Engineer: The target is a PRC-barrel domain-containing protein from Methanobacterium, possibly just one domain of it: MKVSEFLGKKVLDKNALELGKVSEMDIEPKKGLMESVIISTGEIAIRKNDLVVTSKDIAEVGDYVLLSIDKQTILDRIQEPEEEEPSKKRINLKKSE

The starting design is an 80-residue minibinder: SNEEEKKLKKFIKEAVEGHRKNKKEIEEIAKKNPSARALKDQWLSLLDSLEKKVKKGDDKDDILGYIVKIMIKHEQVESQ

Predicted structure:
């Protein structure tokens, strides 16, 4: 699977609710972790409608990215700001255009 | 840009080395947990493929895709 194929995959929550598409990921290569995966819901990008998950939230990757959590759990995380600044060890991958 | 390509090449090197260092942990999990053994075999196969692609100088998009697949497989092993 090419990374350009992962970027743009449709994302389903644990109840098969379509959330959007993978738009970005932050990866820390030395730990082998995806620090964040950004899911664009987005037909209208004027507002911050993106959802954020981690690699631990991913149950399976096939034709879709299936999560092990529901949408409400993701939304609850957005309402709880914690650390603002990510580690400098990360690289951001996103779809070009 | 050339700076972005240099960062990408360094990232790929670090990711391959990081995955190699994780091999012992993956094998230990599979020893202790029979349900992880098939997943460990899949993880090892992905790492072998990644290393071959890097040696050949394959397409970077494909190499990055394998790096991501190995990360996801690693989480599946640990979740057992």
């Amino acid at each position: 699977m090419k990374v350009s194929e992962f970027l743009g995959k449709k994302v389903l929550d644990k109840n098969a609710l379509e959330l959007g598409k993978v738009s970005e990921m932050d990866i820390e290569p030395k730990k082998g972790l995806m620090e964040s995966v950004i899911i664009s819901t987005g037909e209208i990008a004027i507002r911050k409608n993106d959802l954020v998950v981690t690699s631990k939230d991913i149950a399976e990757v096939g034709d879709y990215v299936l999560l092990s959590i529901d949408k409400q759990t993701i939304l609850d995380r957005i309402q709880e700001p914690e650390e603002e600044e990510p580690s400098k060890k990360r690289i951001n991958l996103k779809k070009s255009e | 840009s050339n700076e972005e390509e240099k960062k990408l090449k360094k990232f790929i090197k670090e990711a391959v080395e990081g995955h190699r260092k994780n091999k012992k942990e993956i094998e230990e999990i599979a020893k202790k947990n029979p349900s992880a053994r098939a997943l460990k075999d899949q993880w090892l196969s992905l790492l072998d493929s990644l290393e071959k692609k890097v040696k050949k100088g394959d397409d970077k998009d494909d190499i990055l895709g394998y790096i991501v697949k190995i990360m996801i497989k690693h989480e599946q092993v640990e979740s057992q």

How does it sit on the target?

Analyst: It has no reliably predicted position. All structures and effects of sequence changes here are inferred by computation, not measured. Each candidate is compared with the parent, the best design so far.

Engineer: Take Val68Gln, in the binder's third helix, where the valine has no assignable partner. Does it weaken or strengthen the association?

Analyst: It weakens it, by prediction. The placement stays uncertain, so contacts can't say why.

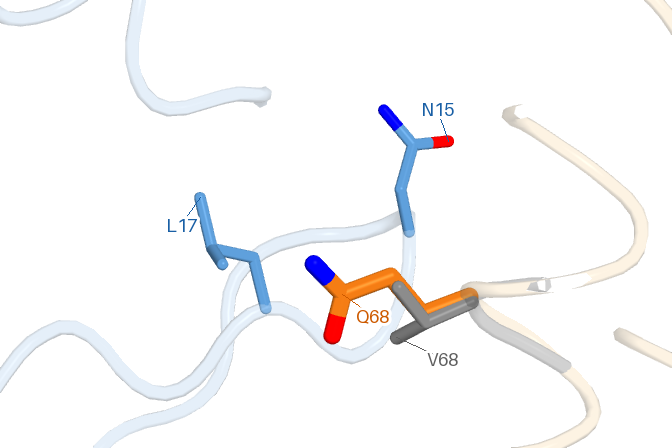
Val68Gln near target Asn15 and Leu17, with the old side chain gray, the new one orange and target residues blue. Here and below, any dashes link polar atoms that lie close in one sampled model; the description keeps to bonds found in a majority of the models.

Engineer: Asp59Ile changes a binder loop residue, also without known partners. Stronger or weaker than the parent?

Analyst: Predicted weaker. Again there is no dependable pose to interpret, and the starting design remains the parent.

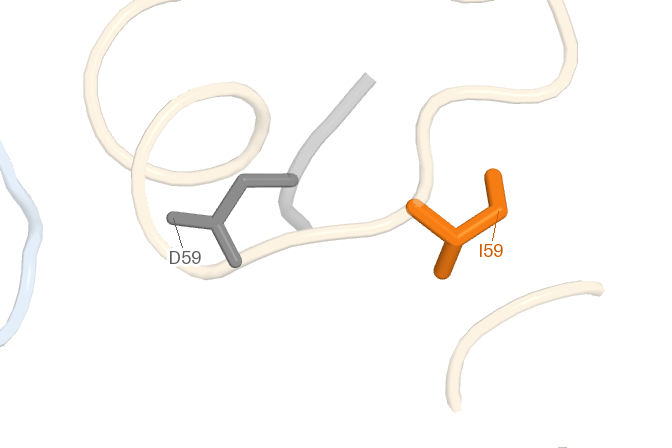
Asp59Ile, with no target residue close enough to draw.

Engineer: Lys10Glu + Lys69Met replaces lysines in the first and third helices, neither with a defined contact. Does that damage binding?

Analyst: No, predicted binding improves greatly, and this becomes the parent. A pose emerges with Met69 against target Met1 and Val61, while Glu10 has no consistent partner. A flexible, nonpolar methionine plausibly suits that greasy patch better than lysine, but the changes come together, so neither can claim the credit.

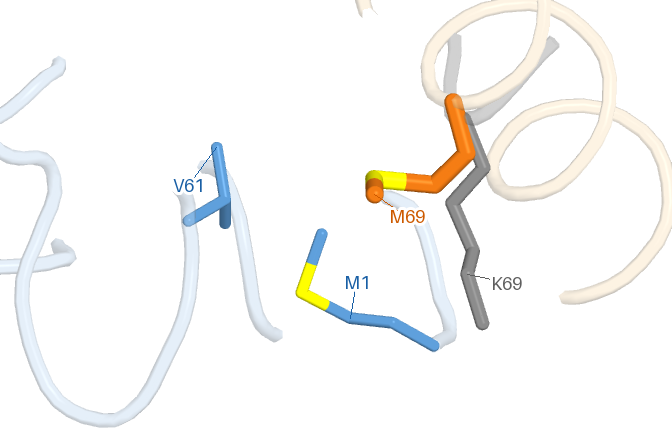
Lys69Met with target Met1 and Val61.

Engineer: In the first helix, Glu14 rests against the target's loop at Pro29 and Lys30. How does Glu14Asn rank?

Analyst: Above the parent in predicted binding, so it is carried forward. Asn14 hydrogen bonds to the backbone of both loop residues, probably because its amide can donate hydrogen bonds, which a carboxylate cannot. Binder Lys7 and Glu10 also settle against target Pro29, although binder Asp59 loses a salt bridge to target Lys2.

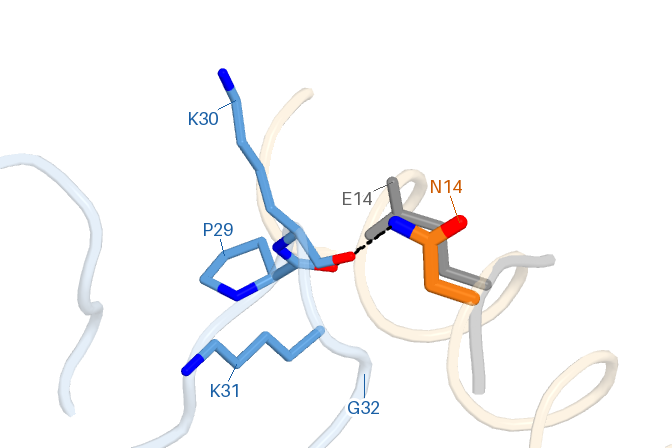
Glu14Asn beside the target stretch from Pro29 to Gly32.

Engineer: Now Ala15Pro + Asp61Glu. Ala15 touches target Gly32. Asp61, early in the third helix, lies against target Lys2 and hydrogen bonds to the backbone of Val3 and Ser4 and to the serine side chain. What happens to the association?

Analyst: It is predicted to weaken sharply, and the pose becomes uncertain. Proline may disrupt the first helix, or glutamate may be too long for aspartate's hydrogen bonds. This pair can't separate the two.

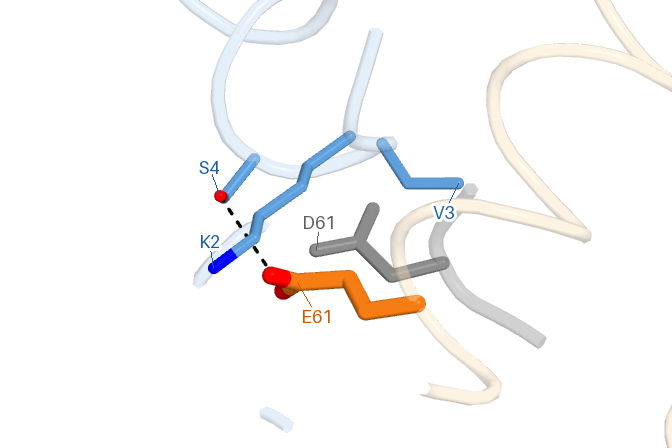
Asp61Glu with target Lys2, Val3 and Ser4.

Engineer: In the third helix, Leu64 contacts target Val3 and Tyr66 grazes target Met1. Is Leu64Pro + Tyr66Trp a stronger or weaker binder?

Analyst: Much weaker in the prediction, with no settled placement. Proline lacks the backbone NH that a helix needs, which makes it a suspect, but tryptophan's bulk could contribute too.

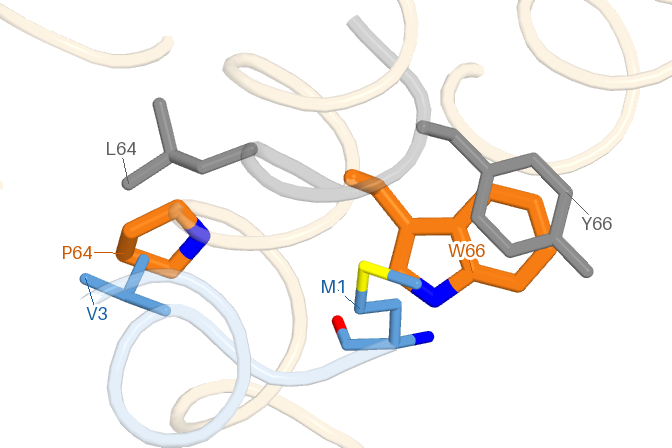
Leu64Pro + Tyr66Trp with target Met1 and Val3.

Engineer: Binder Lys7 lies against target Pro29 and Ile91 and hydrogen bonds to the backbone of Lys88. Does Lys7Ala hurt?

Analyst: It doesn't; predicted binding is about the same, and the parent stays. Ala7 keeps only the contact with Ile91, so the lysine's longer reach seems dispensable.

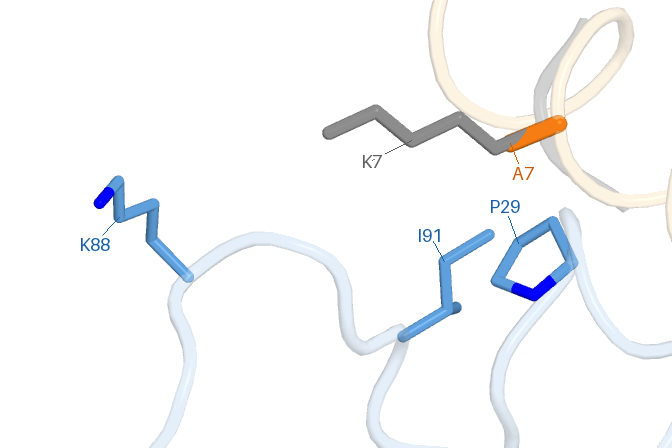
Lys7Ala with target Pro29, Lys88 and Ile91.

Engineer: Glu4, in the binder's first helix, has no persistent contact with the target. Where does Glu4Arg rank?

Analyst: Far below the parent, as computed. Arg4 finds no steady partner either, while binder Lys7 and Glu10 leave target Pro29. Reversing the charge might disturb the helix or its approach to the target, but direct contacts don't explain the result.

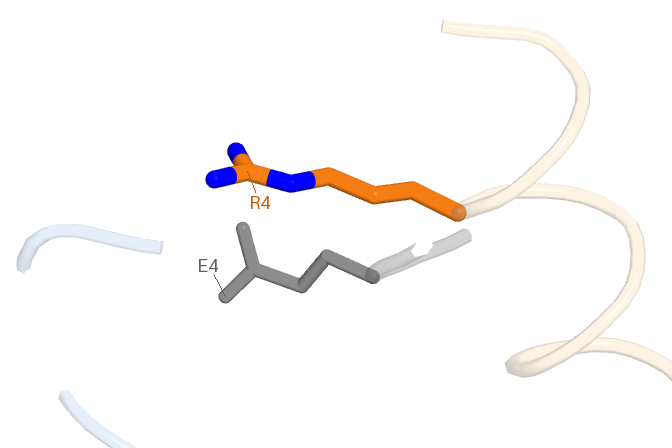
Glu4Arg, with no target residue near enough to show.

Engineer: Consider Ala15Ser + Glu75Asn. Ala15 meets target Gly32, and Glu75, in the third helix, sits against target Ser55 and forms a salt bridge with Lys56. Does the pair strengthen or weaken the association?

Analyst: It weakens it greatly, by prediction. Ser15 only brushes target Pro29. Asn75 hydrogen bonds to Ser55 but, being neutral, cannot keep the salt bridge. Either the lost charge or the more polar residue at 15 could be responsible.

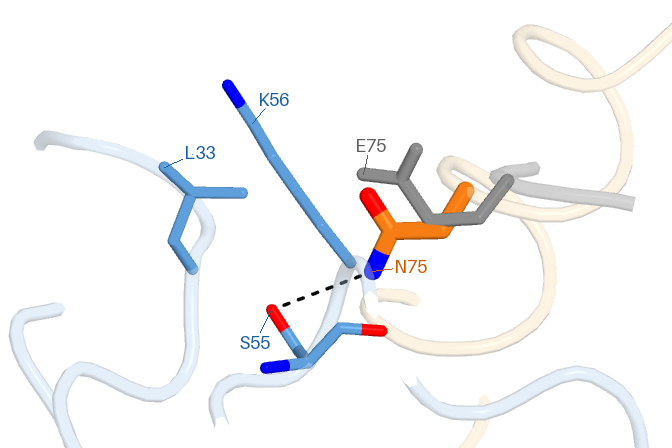
Glu75Asn with target Leu33, Ser55 and Lys56.

Engineer: Binder Met69 rests on target Met1 and Val61. Is Met69Glu stronger or weaker?

Analyst: Predicted to be far weaker, and the pose shifts. Glu69 still touches Met1 and hydrogen bonds to its backbone, but loses Val61. With lysine here in the starting design, this suggests that the patch prefers a nonpolar side chain to either charge.

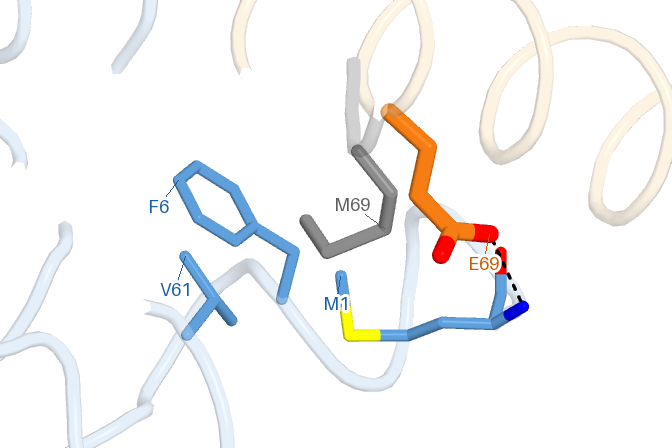
Met69Glu with target Met1, Phe6 and Val61.

Engineer: Leu64Ala shortens the binder side chain that contacts target Val3. Does binding suffer?

Analyst: It does, severely, in the prediction, and no clear pose survives. Alanine is comfortable in a helix, so the likely cause is the loss of leucine's hydrophobic bulk.

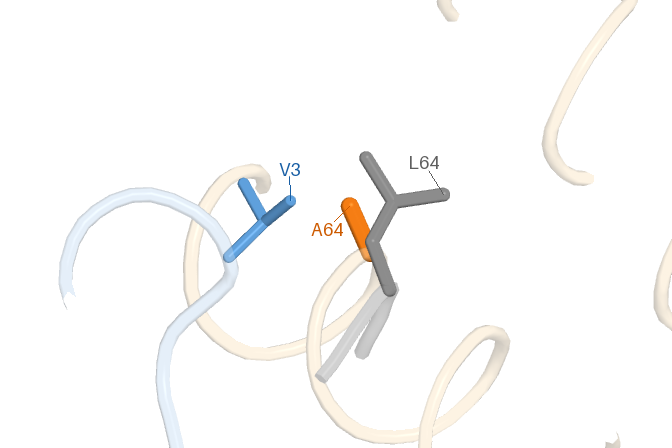
Leu64Ala with target Val3.

Engineer: Leu8, in the first helix, only lightly touches target Ile27, Ile91 and Leu93. How does Leu8Met rank?

Analyst: Below the parent in predicted binding. Met8 holds no steady target contact, and its neighbours rearrange around target Pro29. Branched leucine may fit this edge better, though such faint contacts are thin evidence.

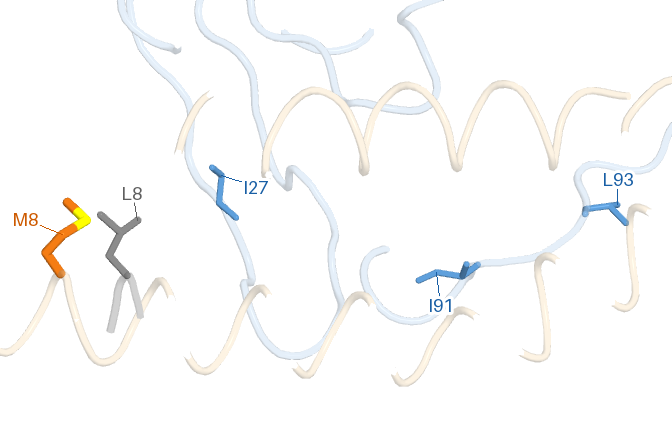
Leu8Met with target Ile27, Ile91 and Leu93.

Engineer: What does Leu64Arg do to the association, again replacing the leucine on target Val3?

Analyst: It is predicted to weaken it drastically, leaving the placement unresolved. Arginine has ample size but brings a charge to a nonpolar contact. Together with the alanine result, that suggests the position needs both bulk and hydrophobic character.

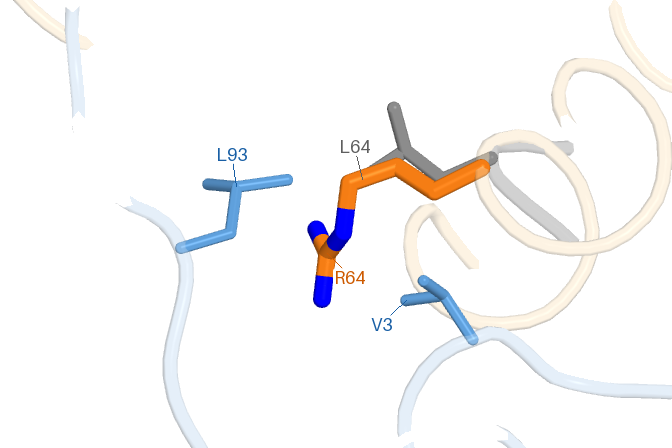
Leu64Arg laid onto the parent's pose, with target Val3 and Leu93.

Engineer: Asp61Trp replaces the aspartate that hydrogen bonds to target Val3 and Ser4. Stronger or weaker?

Analyst: Much weaker, as modelled. Trp61 lies instead against target Leu7, Leu93, Lys94 and Lys95, and the hydrogen bonds are gone. Binder Leu64 loses target Val3, and binder Glu75 loses its salt bridge. Val3 and Ser4 lie in a target helix near the start of the chain, where a short carboxylate can accept hydrogen bonds from exposed backbone. A large ring evidently can't substitute for that fit.

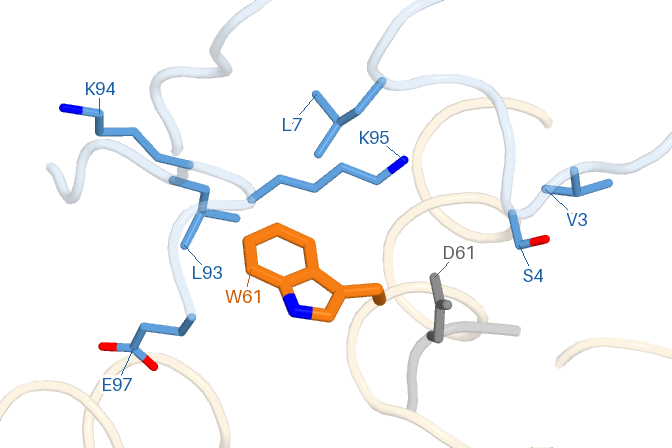
Asp61Trp with target Val3, Ser4, Leu7 and Leu93 to Lys95.

Engineer: Phe11, in the first helix, nestles against target Ile27, Pro29, Gly32 and Leu33. Is Phe11Tyr damaging?

Analyst: Yes, predicted binding suffers badly. Tyr11 keeps Ile27 and Pro29 and reaches target Ile91, but loses Gly32 and Leu33. The only addition is a hydroxyl, which probably finds neither room nor a partner in this largely nonpolar site.

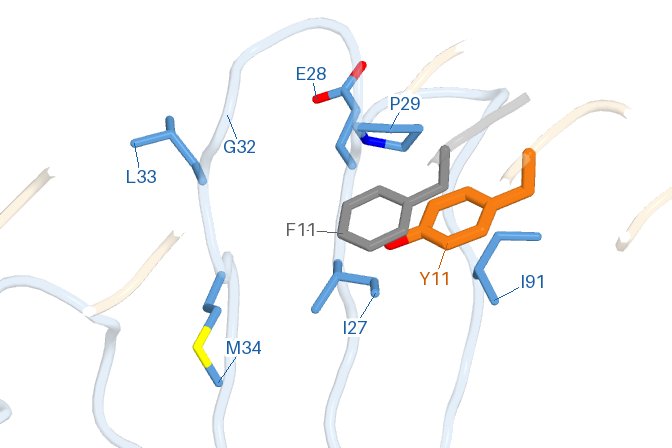
Phe11Tyr with target Ile27 to Pro29, Gly32 to Met34, and Ile91.

Engineer: Met71, in the third helix, lies on the target strand at Leu33 and Met34. Where does Met71Gln rank?

Analyst: Above the parent by prediction, and it becomes the new parent. Gln71 keeps that packing and adds hydrogen bonds to the backbone of Met34 and to target Ser55. Binder Ile72 also gains Met34, and binder Glu75 hydrogen bonds to Ser55. Glutamine likely works because it has about methionine's reach, with a tip that can satisfy nearby polar groups.

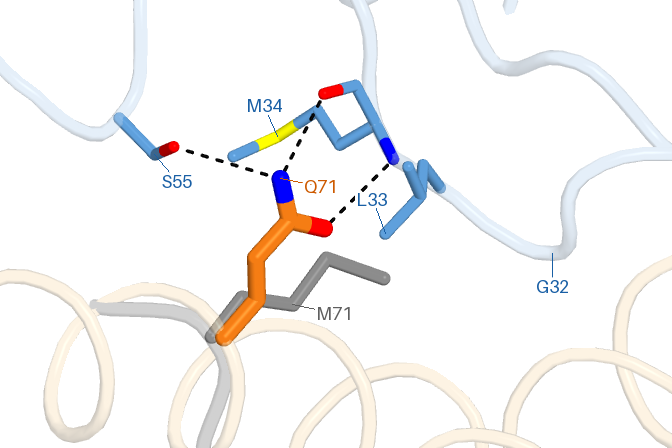
Met71Gln with target Gly32, Leu33, Met34 and Ser55.

Engineer: Binder Glu75 now has both that hydrogen bond to target Ser55 and the salt bridge to Lys56. Does Glu75Asp weaken or strengthen the association?

Analyst: Neither, in the prediction, so the parent stays. Asp75 keeps both interactions and adds a hydrogen bond to the Lys56 backbone. Binder Glu78 also pairs with Lys56, while binder Ile72 loses target Phe6, Met34 and Val61. Those gains and losses may cancel, and either acid seems to serve.

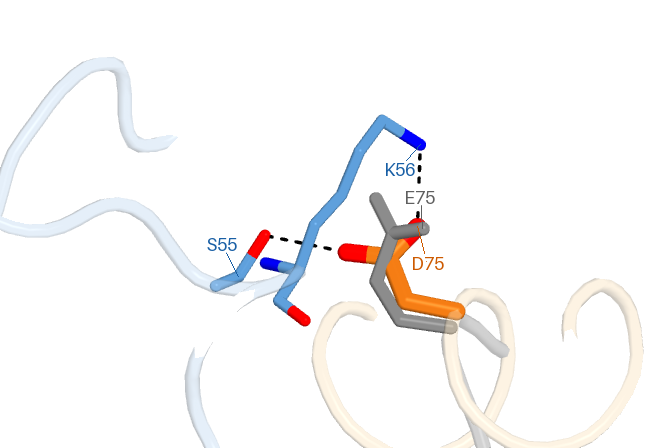
Glu75Asp with target Ser55 and Lys56.

Engineer: Ala15Val enlarges the binder residue facing target Gly32. Stronger or weaker?

Analyst: About on par in predicted binding, so it isn't adopted. Val15 still touches Gly32, though binder Ile72 again loses contacts. There appears to be room for a slightly larger nonpolar group, without any benefit.

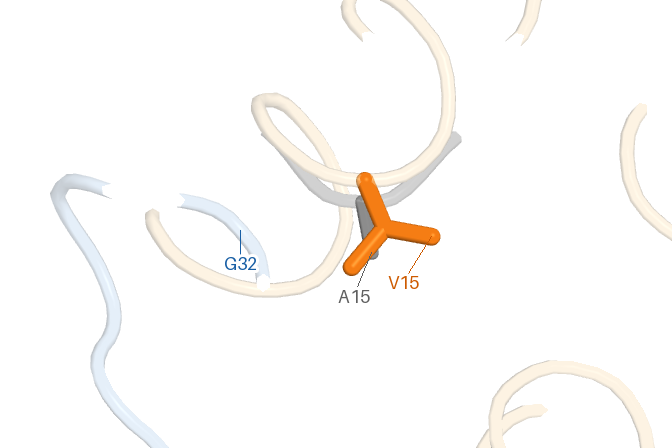
Ala15Val with target Gly32.

Engineer: Which design is best overall?

Analyst: The one carrying Lys10Glu + Glu14Asn + Lys69Met + Met71Gln. It has a confidently modelled interface and is predicted to bind far better than the start: SNEEEKKLKEFIKNAVEGHRKNKKEIEEIAKKNPSARALKDQWLSLLDSLEKKVKKGDDKDDILGYIVMIQIKHEQVESQ

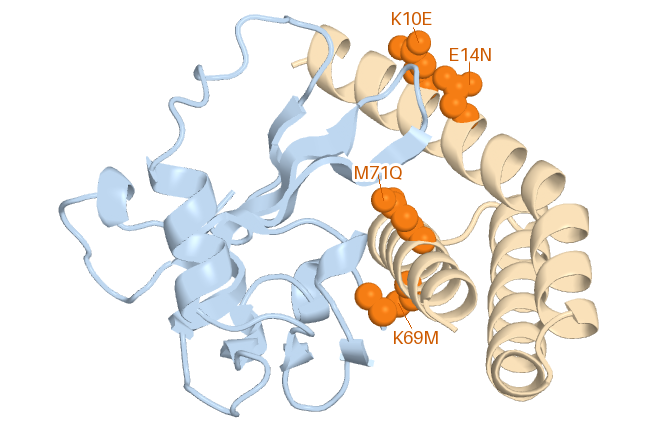
The final complex, with the target pale blue, the binder pale orange and side chains that differ from the start as orange spheres.

Engineer: What does this target want from a binder?

Analyst: The predictions favor two helices that combine nonpolar packing with hydrogen bonds to the target's backbone. On the binder's first helix, they favor phenylalanine at 11 against target Ile27, Pro29, Gly32 and Leu33, and asparagine at 14 for the backbone of Pro29 and Lys30. Position 15 takes alanine or valine, and leucine is preferred to methionine at 8. Lys7 can be shortened without apparent cost.

On the third helix, they favor aspartate at 61 for target Val3 and Ser4, leucine at 64 on Val3, and methionine at 69 on Met1 and Val61. Glutamine at 71 links target Met34 and Ser55, and either acid at 75 pairs with Lys56. Binder Val68 and Ile72 add nonpolar contact around target Met34, though neither is varied in this pose.

The predictions argue against a charge at 64 or 69, a small residue at 64, a bulky ring at 61, a hydroxyl on the ring at 11, and arginine at 4, even without a direct contact there. Helix prolines and a neutral residue at 75 also look risky, but they appear only alongside other changes.